Biochemist: The target is a bacterial TusA-related sulfurtransferase: MAVKFEQTGDGAYSLDVRGYSCPHPQMYTKKALEKMAAGDVLTLQFDNPSSGESILAMCESSGNELIDRADGSDGSTWKIQKA

The starting binder is: SLREYQRVSALFLEFSRLLRRMFREGDKNFEPLYDILNEIIGIFQAMLDEAPSEEIRDLYEFAQEEAEEVRALIEAAN

Predicted structure:
Amino acid sequence: MAVKFEQTGDGAYSLDVRGYSCPHPQMYTKKALEKMAAGDVLTLQFDNPSSGESILAMCESSGNELIDRADGSDGSTWKIQKA
Amino acid sequence: SLREYQRVSALFLEFSRLLRRMFREGDKNFEPLYDILNEIIGIFQAMLDEAPSEEIRDLYEFAQEEAEEVRALIEAAN
């Protein structure tokens, strides 16, 4: 299944990387954020627990901010604000 | 191959865990991060030498970009 990066509103984007394992989610997330303007918000869906660790590492090193986090047994939905 | 891909996945996870710990603790000895990425790059190069793959080329380029970012961190810390 191809990954989908879509604009969902003014300054709002979505990226669904469920079904992918390390390192694809972290690569796709970083590439998506590179296409966004400062202050824009990415809603990210993933379901591999190791991806969460990698995405947090990227946020901490790049200044992109995790502004919302919803974790469940079937996966996670996070919101990341582009620095 | 599957074995090479599994090795790369483990190295990326190791990289992420080390990076996160180093930033949380204020550790600026970033050279081990660069070493991990270089091992990843070497594995991807070997995979591409064996057979062309757009997916592996994308990951290879990503790893190279990450390595340049880490090199910049090392230079800034020195």

Structural biologist: Every structure and outcome here is a computed prediction, with no affinity measurement behind it.

Biochemist: In which direction do the binder mutations Q45K and A46R push binding?

Structural biologist: Nowhere much, by prediction. Both sit on helix 2, and neither the old side chains nor the positively charged replacements make steady contact with the target. We keep the starting design as the parent sequence.

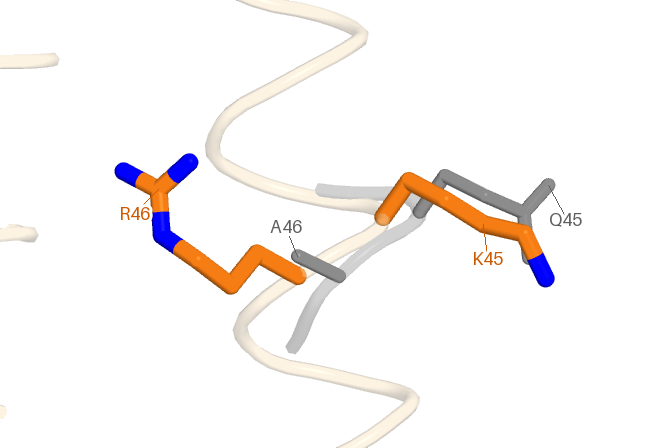
Q45K and A46R, with old side chains gray and new ones orange; target residues, blue in close-ups, are too distant to appear here. These views use one predicted model apiece and draw its polar contacts as dashes; a bond that most other predictions lack is treated as absent in the text.

Biochemist: Evaluate L13M, F62T and E66Y: better binder, worse, or equivalent?

Structural biologist: Worse, as modelled. On helix 1, residue 13 shifts from the target's Ser50 to Cys22. On helix 3, Phe62 lies across the target's Gln26, Met27 and Lys30, whereas the smaller threonine meets Met27 and Lys31. Tyr66 hydrogen-bonds to Gln26 but cannot keep the glutamate's salt bridge to Lys30. The new contacts apparently don't repay the losses.

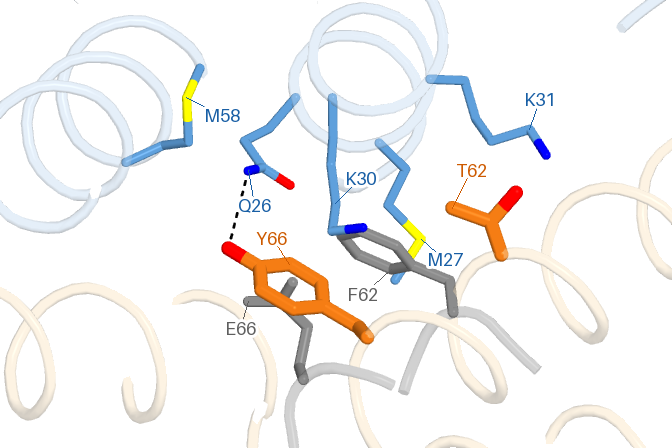
F62T and E66Y beside target Gln26, Met27, Lys30, Lys31 and Met58.

Biochemist: True or false: R20K with E55K weakens binding.

Structural biologist: True, it is predicted to weaken, and the variant cannot be placed reliably. In the parent sequence, Arg20 on helix 1 lies along the target's Leu56 and Ala57 and pairs with Glu60, while Glu55 on helix 3 hydrogen-bonds to the target's His24. Lysine lacks arginine's broad charged tip and reverses glutamate's charge, so either mutation could be responsible.

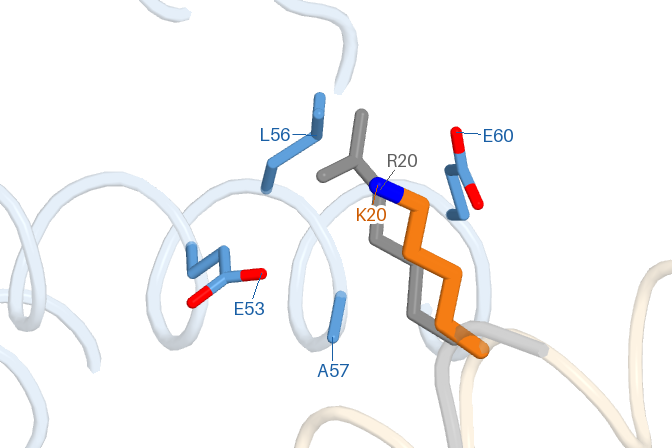
R20K beside target Glu53, Leu56, Ala57 and Glu60.

Biochemist: With F12M, F23L and E66P, would the binder hold on more firmly?

Structural biologist: No, less firmly, the prediction says. Phe12 rests against the target's Pro23; methionine also reaches Cys22 and Gln26, and Leu23 adds Glu60 to Phe23's contact with Ser61. But Pro66 gives up the salt bridge to Lys30 and may distort helix 3. The binder's Tyr5 and Ser9 also lose their hydrogen bonds to the target.

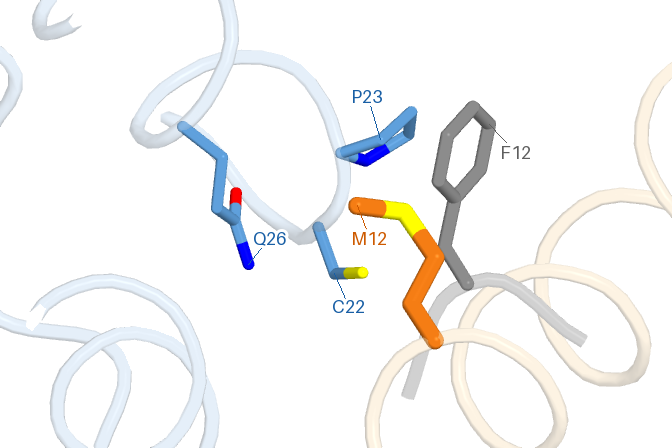
F12M beside target Cys22, Pro23 and Gln26.

Biochemist: Which way do L13I, R17L and F23Y move binding?

Structural biologist: Downward, in the prediction. Ile13 still meets the target's Ser50, and residue 23 moves from Ser61 to Glu60. Leu17 touches the target's Glu53 but cannot form Arg17's salt bridge with it. Placing a hydrocarbon against that acid plausibly costs something, although the binder's Arg20 now pairs with it.

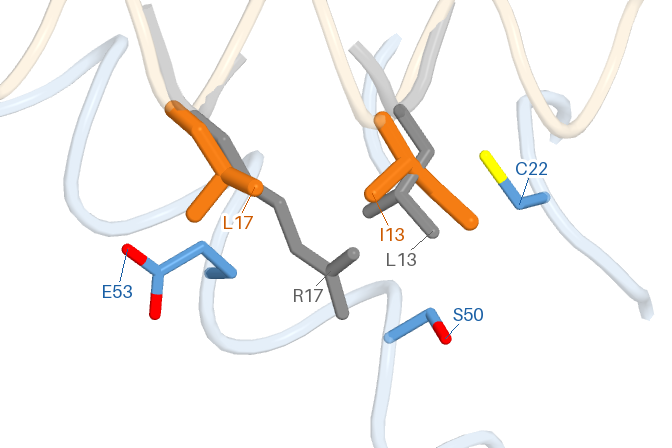
L13I and R17L beside target Cys22, Ser50 and Glu53.

Biochemist: How do you rate Y5M with E50R?

Structural biologist: A better binder, by prediction, and the new parent sequence. Tyr5 on helix 1 hydrogen-bonds to the target's His24, while methionine only grazes Pro23. Residue 50, on helix 2, stays clear of the target either way. The binder's Phe23 picks up Glu60, but the contacts don't really explain the gain.

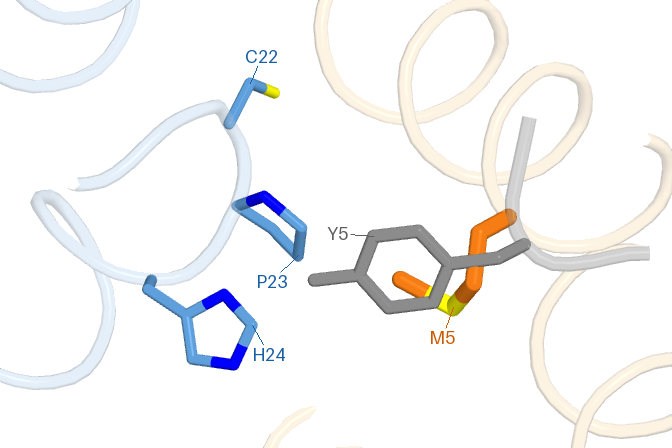
Y5M beside target Cys22, Pro23 and His24.

Biochemist: True or false: S16A, F23G and I41L make a weaker binder.

Structural biologist: False, predicted binding strengthens, and all three carry forward. Ala16 on helix 1 gives up serine's hydrogen bond to the target's Ser54 but stays snug against it. Gly23 leaves Glu60 and Ser61, and residue 41 on helix 2 has no steady contact before or after. The binder's Arg20 now bridges Glu53 as well as Glu60. That may help, as may alanine's preference for helices, but no single mutation can take the credit.

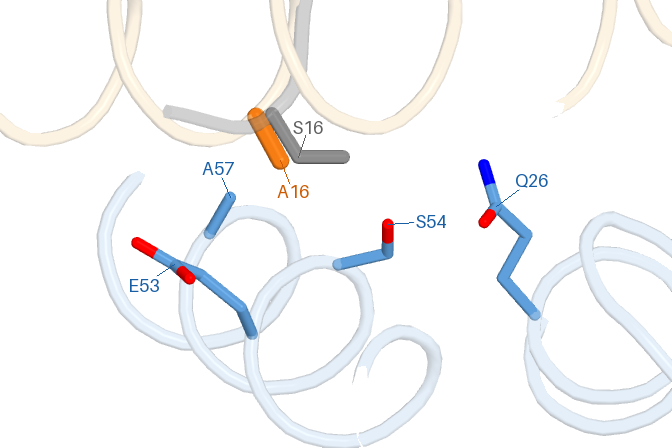
S16A beside target Gln26, Glu53, Ser54 and Ala57.

Biochemist: Would R20A, E66R and E69D give a firmer hold?

Structural biologist: No, a far looser one is predicted, with no dependable bound arrangement. Alanine removes the arginine that spans the target's Glu53 and Glu60. On helix 3, Glu66 and Glu69 both pair with the target's Lys30; one turns positive and the other shortens. Charge matching probably suffers on both helices.

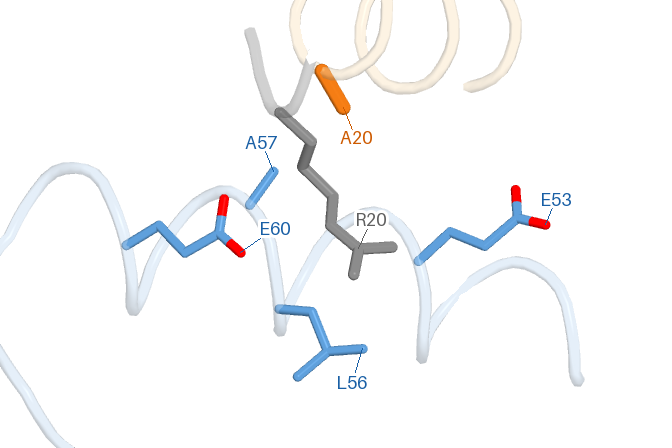
R20A beside target Glu53, Leu56, Ala57 and Glu60.

Biochemist: Where do Q6R and E25Q take binding?

Structural biologist: Predicted binding stays put, and so does the parent sequence. Neither helix 1 position engages the target, before or after. The binder's Arg20 loses its bridge to Glu53 without evident cost, so that particular pairing may be dispensable.

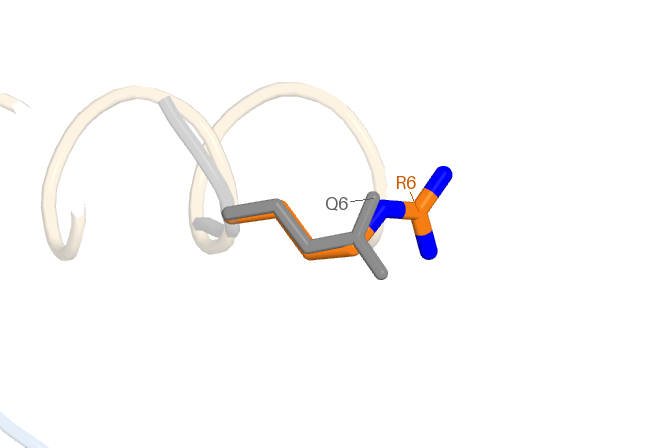
Q6R, with no target residue near enough to draw.

Biochemist: Better, worse or equivalent: R20Y, F62Y and E69S?

Structural biologist: Far worse, as computed. Tyr62 preserves phenylalanine's contacts. Tyr20 still covers the target's Leu56 and Ala57 but has no charge for Glu53 or Glu60. Ser69 lets go of the target's Lys30, though the binder's Glu65 steps in. I infer that bulk at position 20 cannot replace charge.

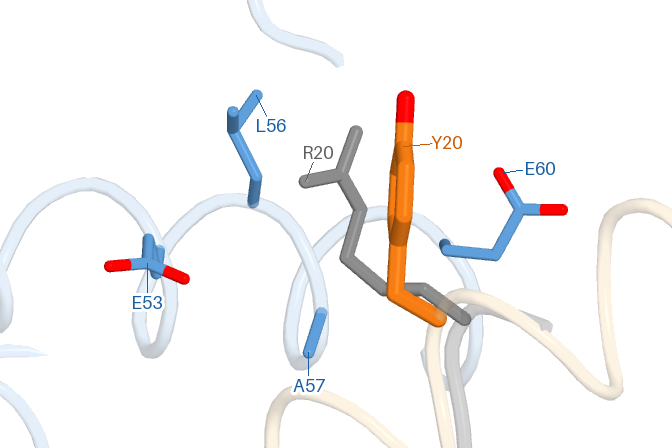
R20Y beside target Glu53, Leu56, Ala57 and Glu60.

Biochemist: True or false: L19R with M22L weakens the hold.

Structural biologist: False, the modelled hold is stronger, and this becomes the parent sequence. Both lie on helix 1. Leu19 touches the target's Ala57, arginine only brushes Ser61, and residue 22 makes no steady contact in either form. Extra positive charge might suit this acidic stretch of the target, but no new salt bridge appears, so the cause is uncertain.

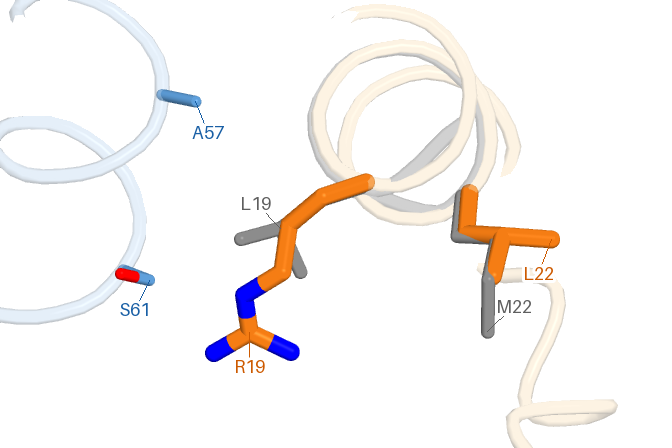
L19R and M22L with target Ala57 and Ser61.

Biochemist: Would the binder grip more tightly with L13V and F62L?

Structural biologist: No, much less tightly, by prediction. Val13 trades leucine's contacts with the target's Ser50 and Glu53 for Cys22. Leu62 keeps Met27 and Lys30 but no longer reaches Gln26. The binder's Leu59 also slips off His24, and Glu65 replaces Glu69 at Lys30. The smaller side chains seem to let the interface shift.

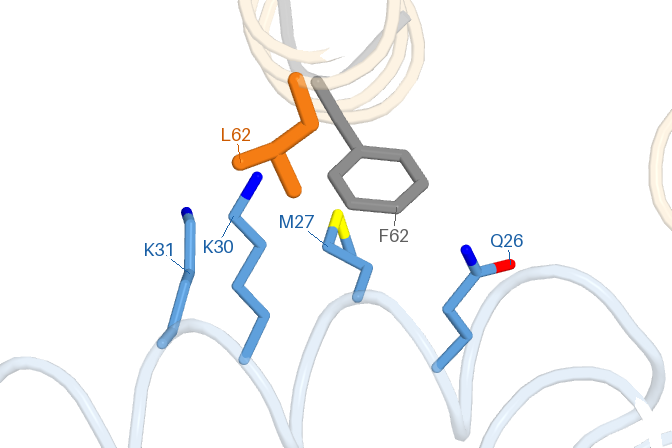
F62L beside target Gln26, Met27, Lys30 and Lys31.

Biochemist: In which direction does F62L push binding when paired with E66K?

Structural biologist: Steeply downward in the prediction, leaving no trustworthy placement. Phe62's broad ring is gone again, and lysine replaces a glutamate that pairs with the target's Lys30. Reduced coverage and repulsion between like charges could compound each other.

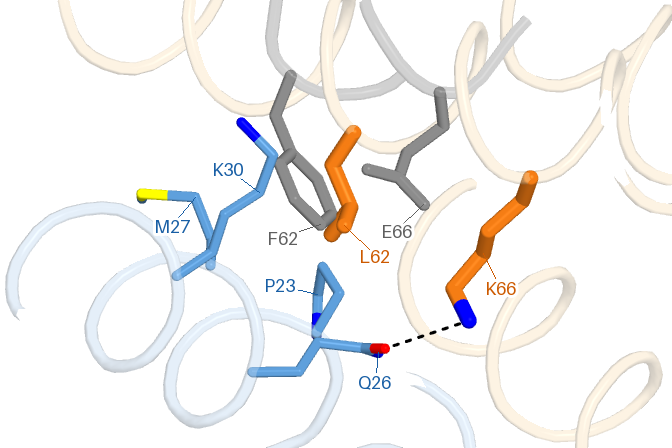
F62L and E66K beside target Pro23, Gln26, Met27 and Lys30.

Biochemist: What is your evaluation of F12H with R20Y?

Structural biologist: A much worse binder is expected, and its position is unresolved. Aromatic rings sit well against proline, as Phe12 does against the target's Pro23, but histidine is smaller and more polar. Tyr20 again removes the charge facing the target's glutamates, so I cannot blame histidine alone.

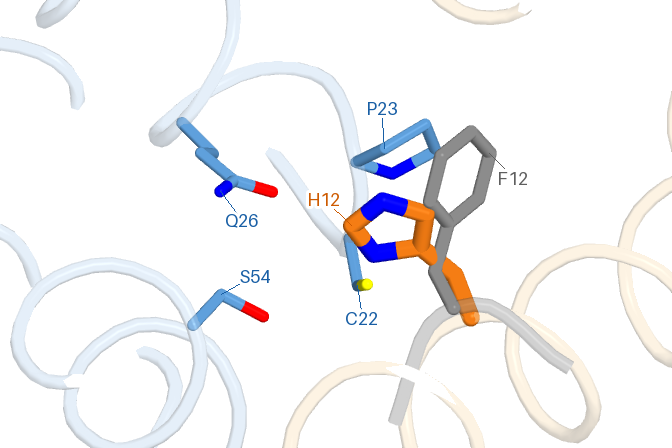
F12H beside target Cys22, Pro23, Gln26 and Ser54.

Biochemist: True or false: F12I and R20E weaken binding.

Structural biologist: True, predicted binding falls sharply, with no reliable complex. Isoleucine offers the target's Pro23 no flat ring, and Glu20 would bring an acid up against the target's Glu53 and Glu60, probably turning attraction into repulsion.

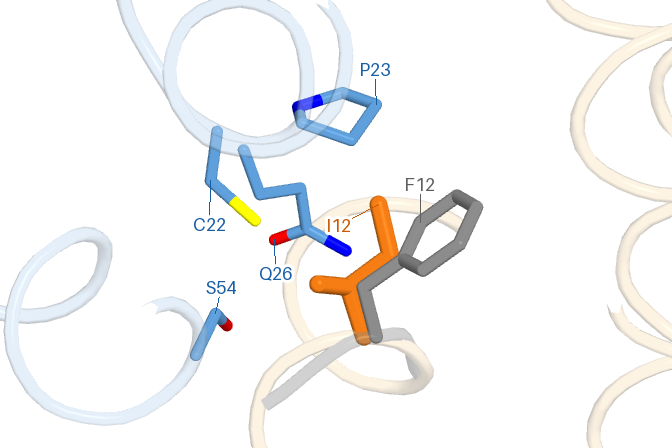
F12I, laid onto the parent sequence's pose, beside target Cys22, Pro23, Gln26 and Ser54.

Biochemist: Would S9D, R20Y and E55Q secure the target better?

Structural biologist: No, the computed hold is far weaker, and the placement uncertain. Ser9 on helix 1 hydrogen-bonds to the backbone of the target's Cys22, where a bulkier, charged aspartate may not fit. Gln55 neutralizes the partner of the target's His24, and Arg20's salt bridges are forfeited too.

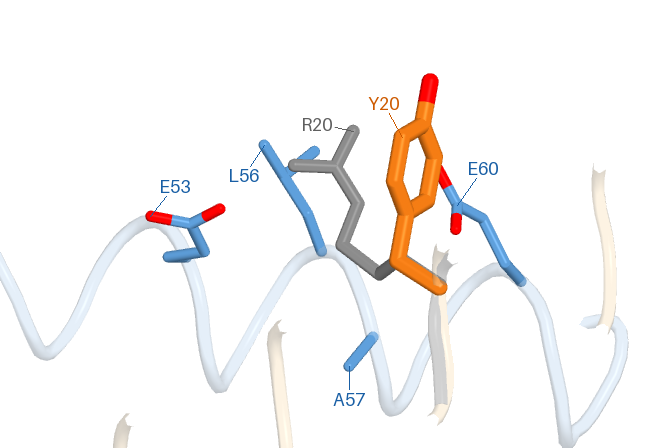
R20Y, laid onto the parent sequence's pose, beside target Glu53, Leu56, Ala57 and Glu60.

Biochemist: Which way does binding go with F12W and F62T?

Structural biologist: Far downward, as predicted, without a settled binding mode. Tryptophan stays aromatic but may be too large beside the target's Pro23, while threonine is probably too small to cover Gln26, Met27 and Lys30 as Phe62 does.

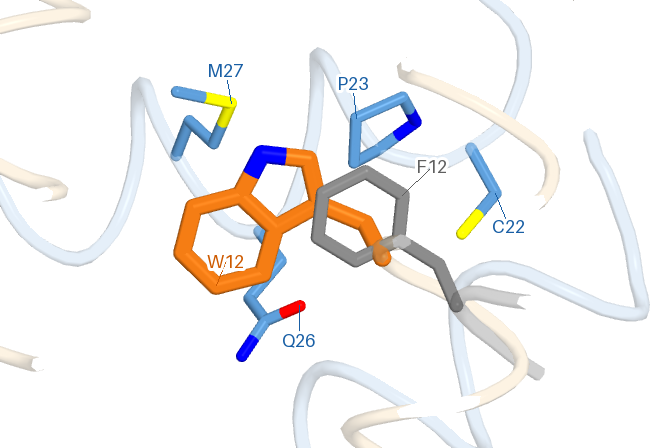
F12W beside target Cys22, Pro23, Gln26 and Met27.

Biochemist: And F12L with E55Q: better, worse or equivalent?

Structural biologist: Much worse by prediction, and again no convincing complex emerges. Leucine keeps the hydrophobic character beside the target's Pro23 but loses the ring. Glutamine could still hydrogen-bond to His24, though without glutamate's charge. These conservative mutations suggest that shape or charge matters closely here, but this step cannot say which.

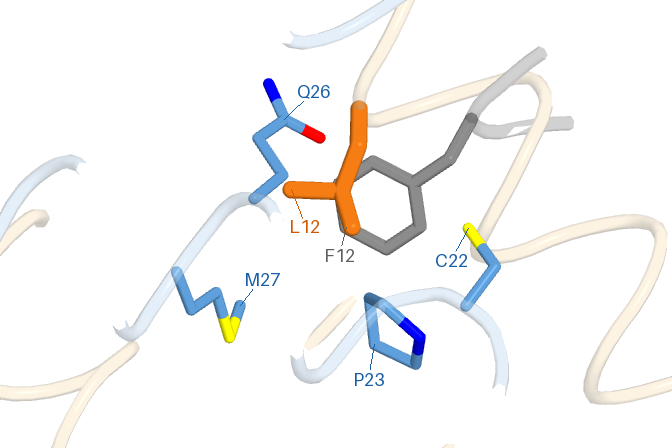
F12L beside target Cys22, Pro23, Gln26 and Met27.

Biochemist: Which design comes out best overall?

Structural biologist: The one carrying Y5M, S16A, L19R, M22L, F23G, I41L and E50R. It has a confidently modelled interface and is predicted to bind far better than the start: SLREMQRVSALFLEFARLRRRLGREGDKNFEPLYDILNEILGIFQAMLDRAPSEEIRDLYEFAQEEAEEVRALIEAAN

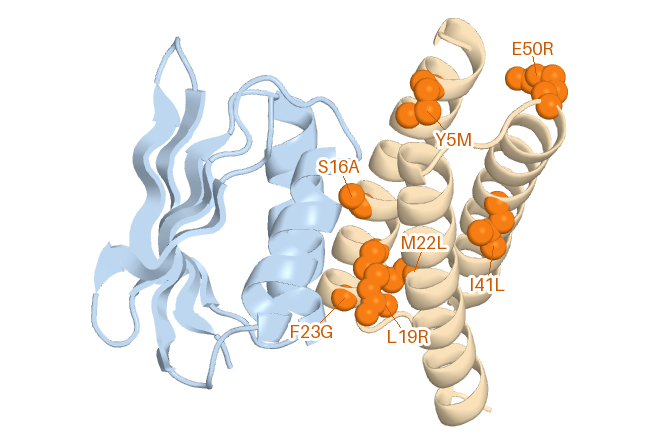
The final complex, with the target pale blue, the binder pale orange and side chains that differ from the start as orange spheres.

Biochemist: So what does this target want from a binder?

Structural biologist: The predictions favor two helices combining close-fitting hydrophobic groups with matched charges. On binder helix 1, that means small, polar Ser9 at the target's Cys22 backbone, Phe12 against Pro23, Leu13 at Ser50 and compact Ala16 at Ser54. Arg17 and Arg20 answer the acidic patch formed by the target's Glu53 and Glu60.

On binder helix 3, they favor Glu55 at the target's His24, Leu59 against His24 and Met27, Phe62 across Gln26, Met27 and Lys30, and acidic residues at 66 and 69 for Lys30.

They argue against replacing Arg20, even with lysine, exchanging Phe12 or Phe62, putting positive charge opposite Lys30, or introducing proline into helix 3. Every step changes several residues, so these preferences are inferences. The predicted gains come from changing peripheral or noncontacting positions and trimming residue 16, while leaving the central side chains in place.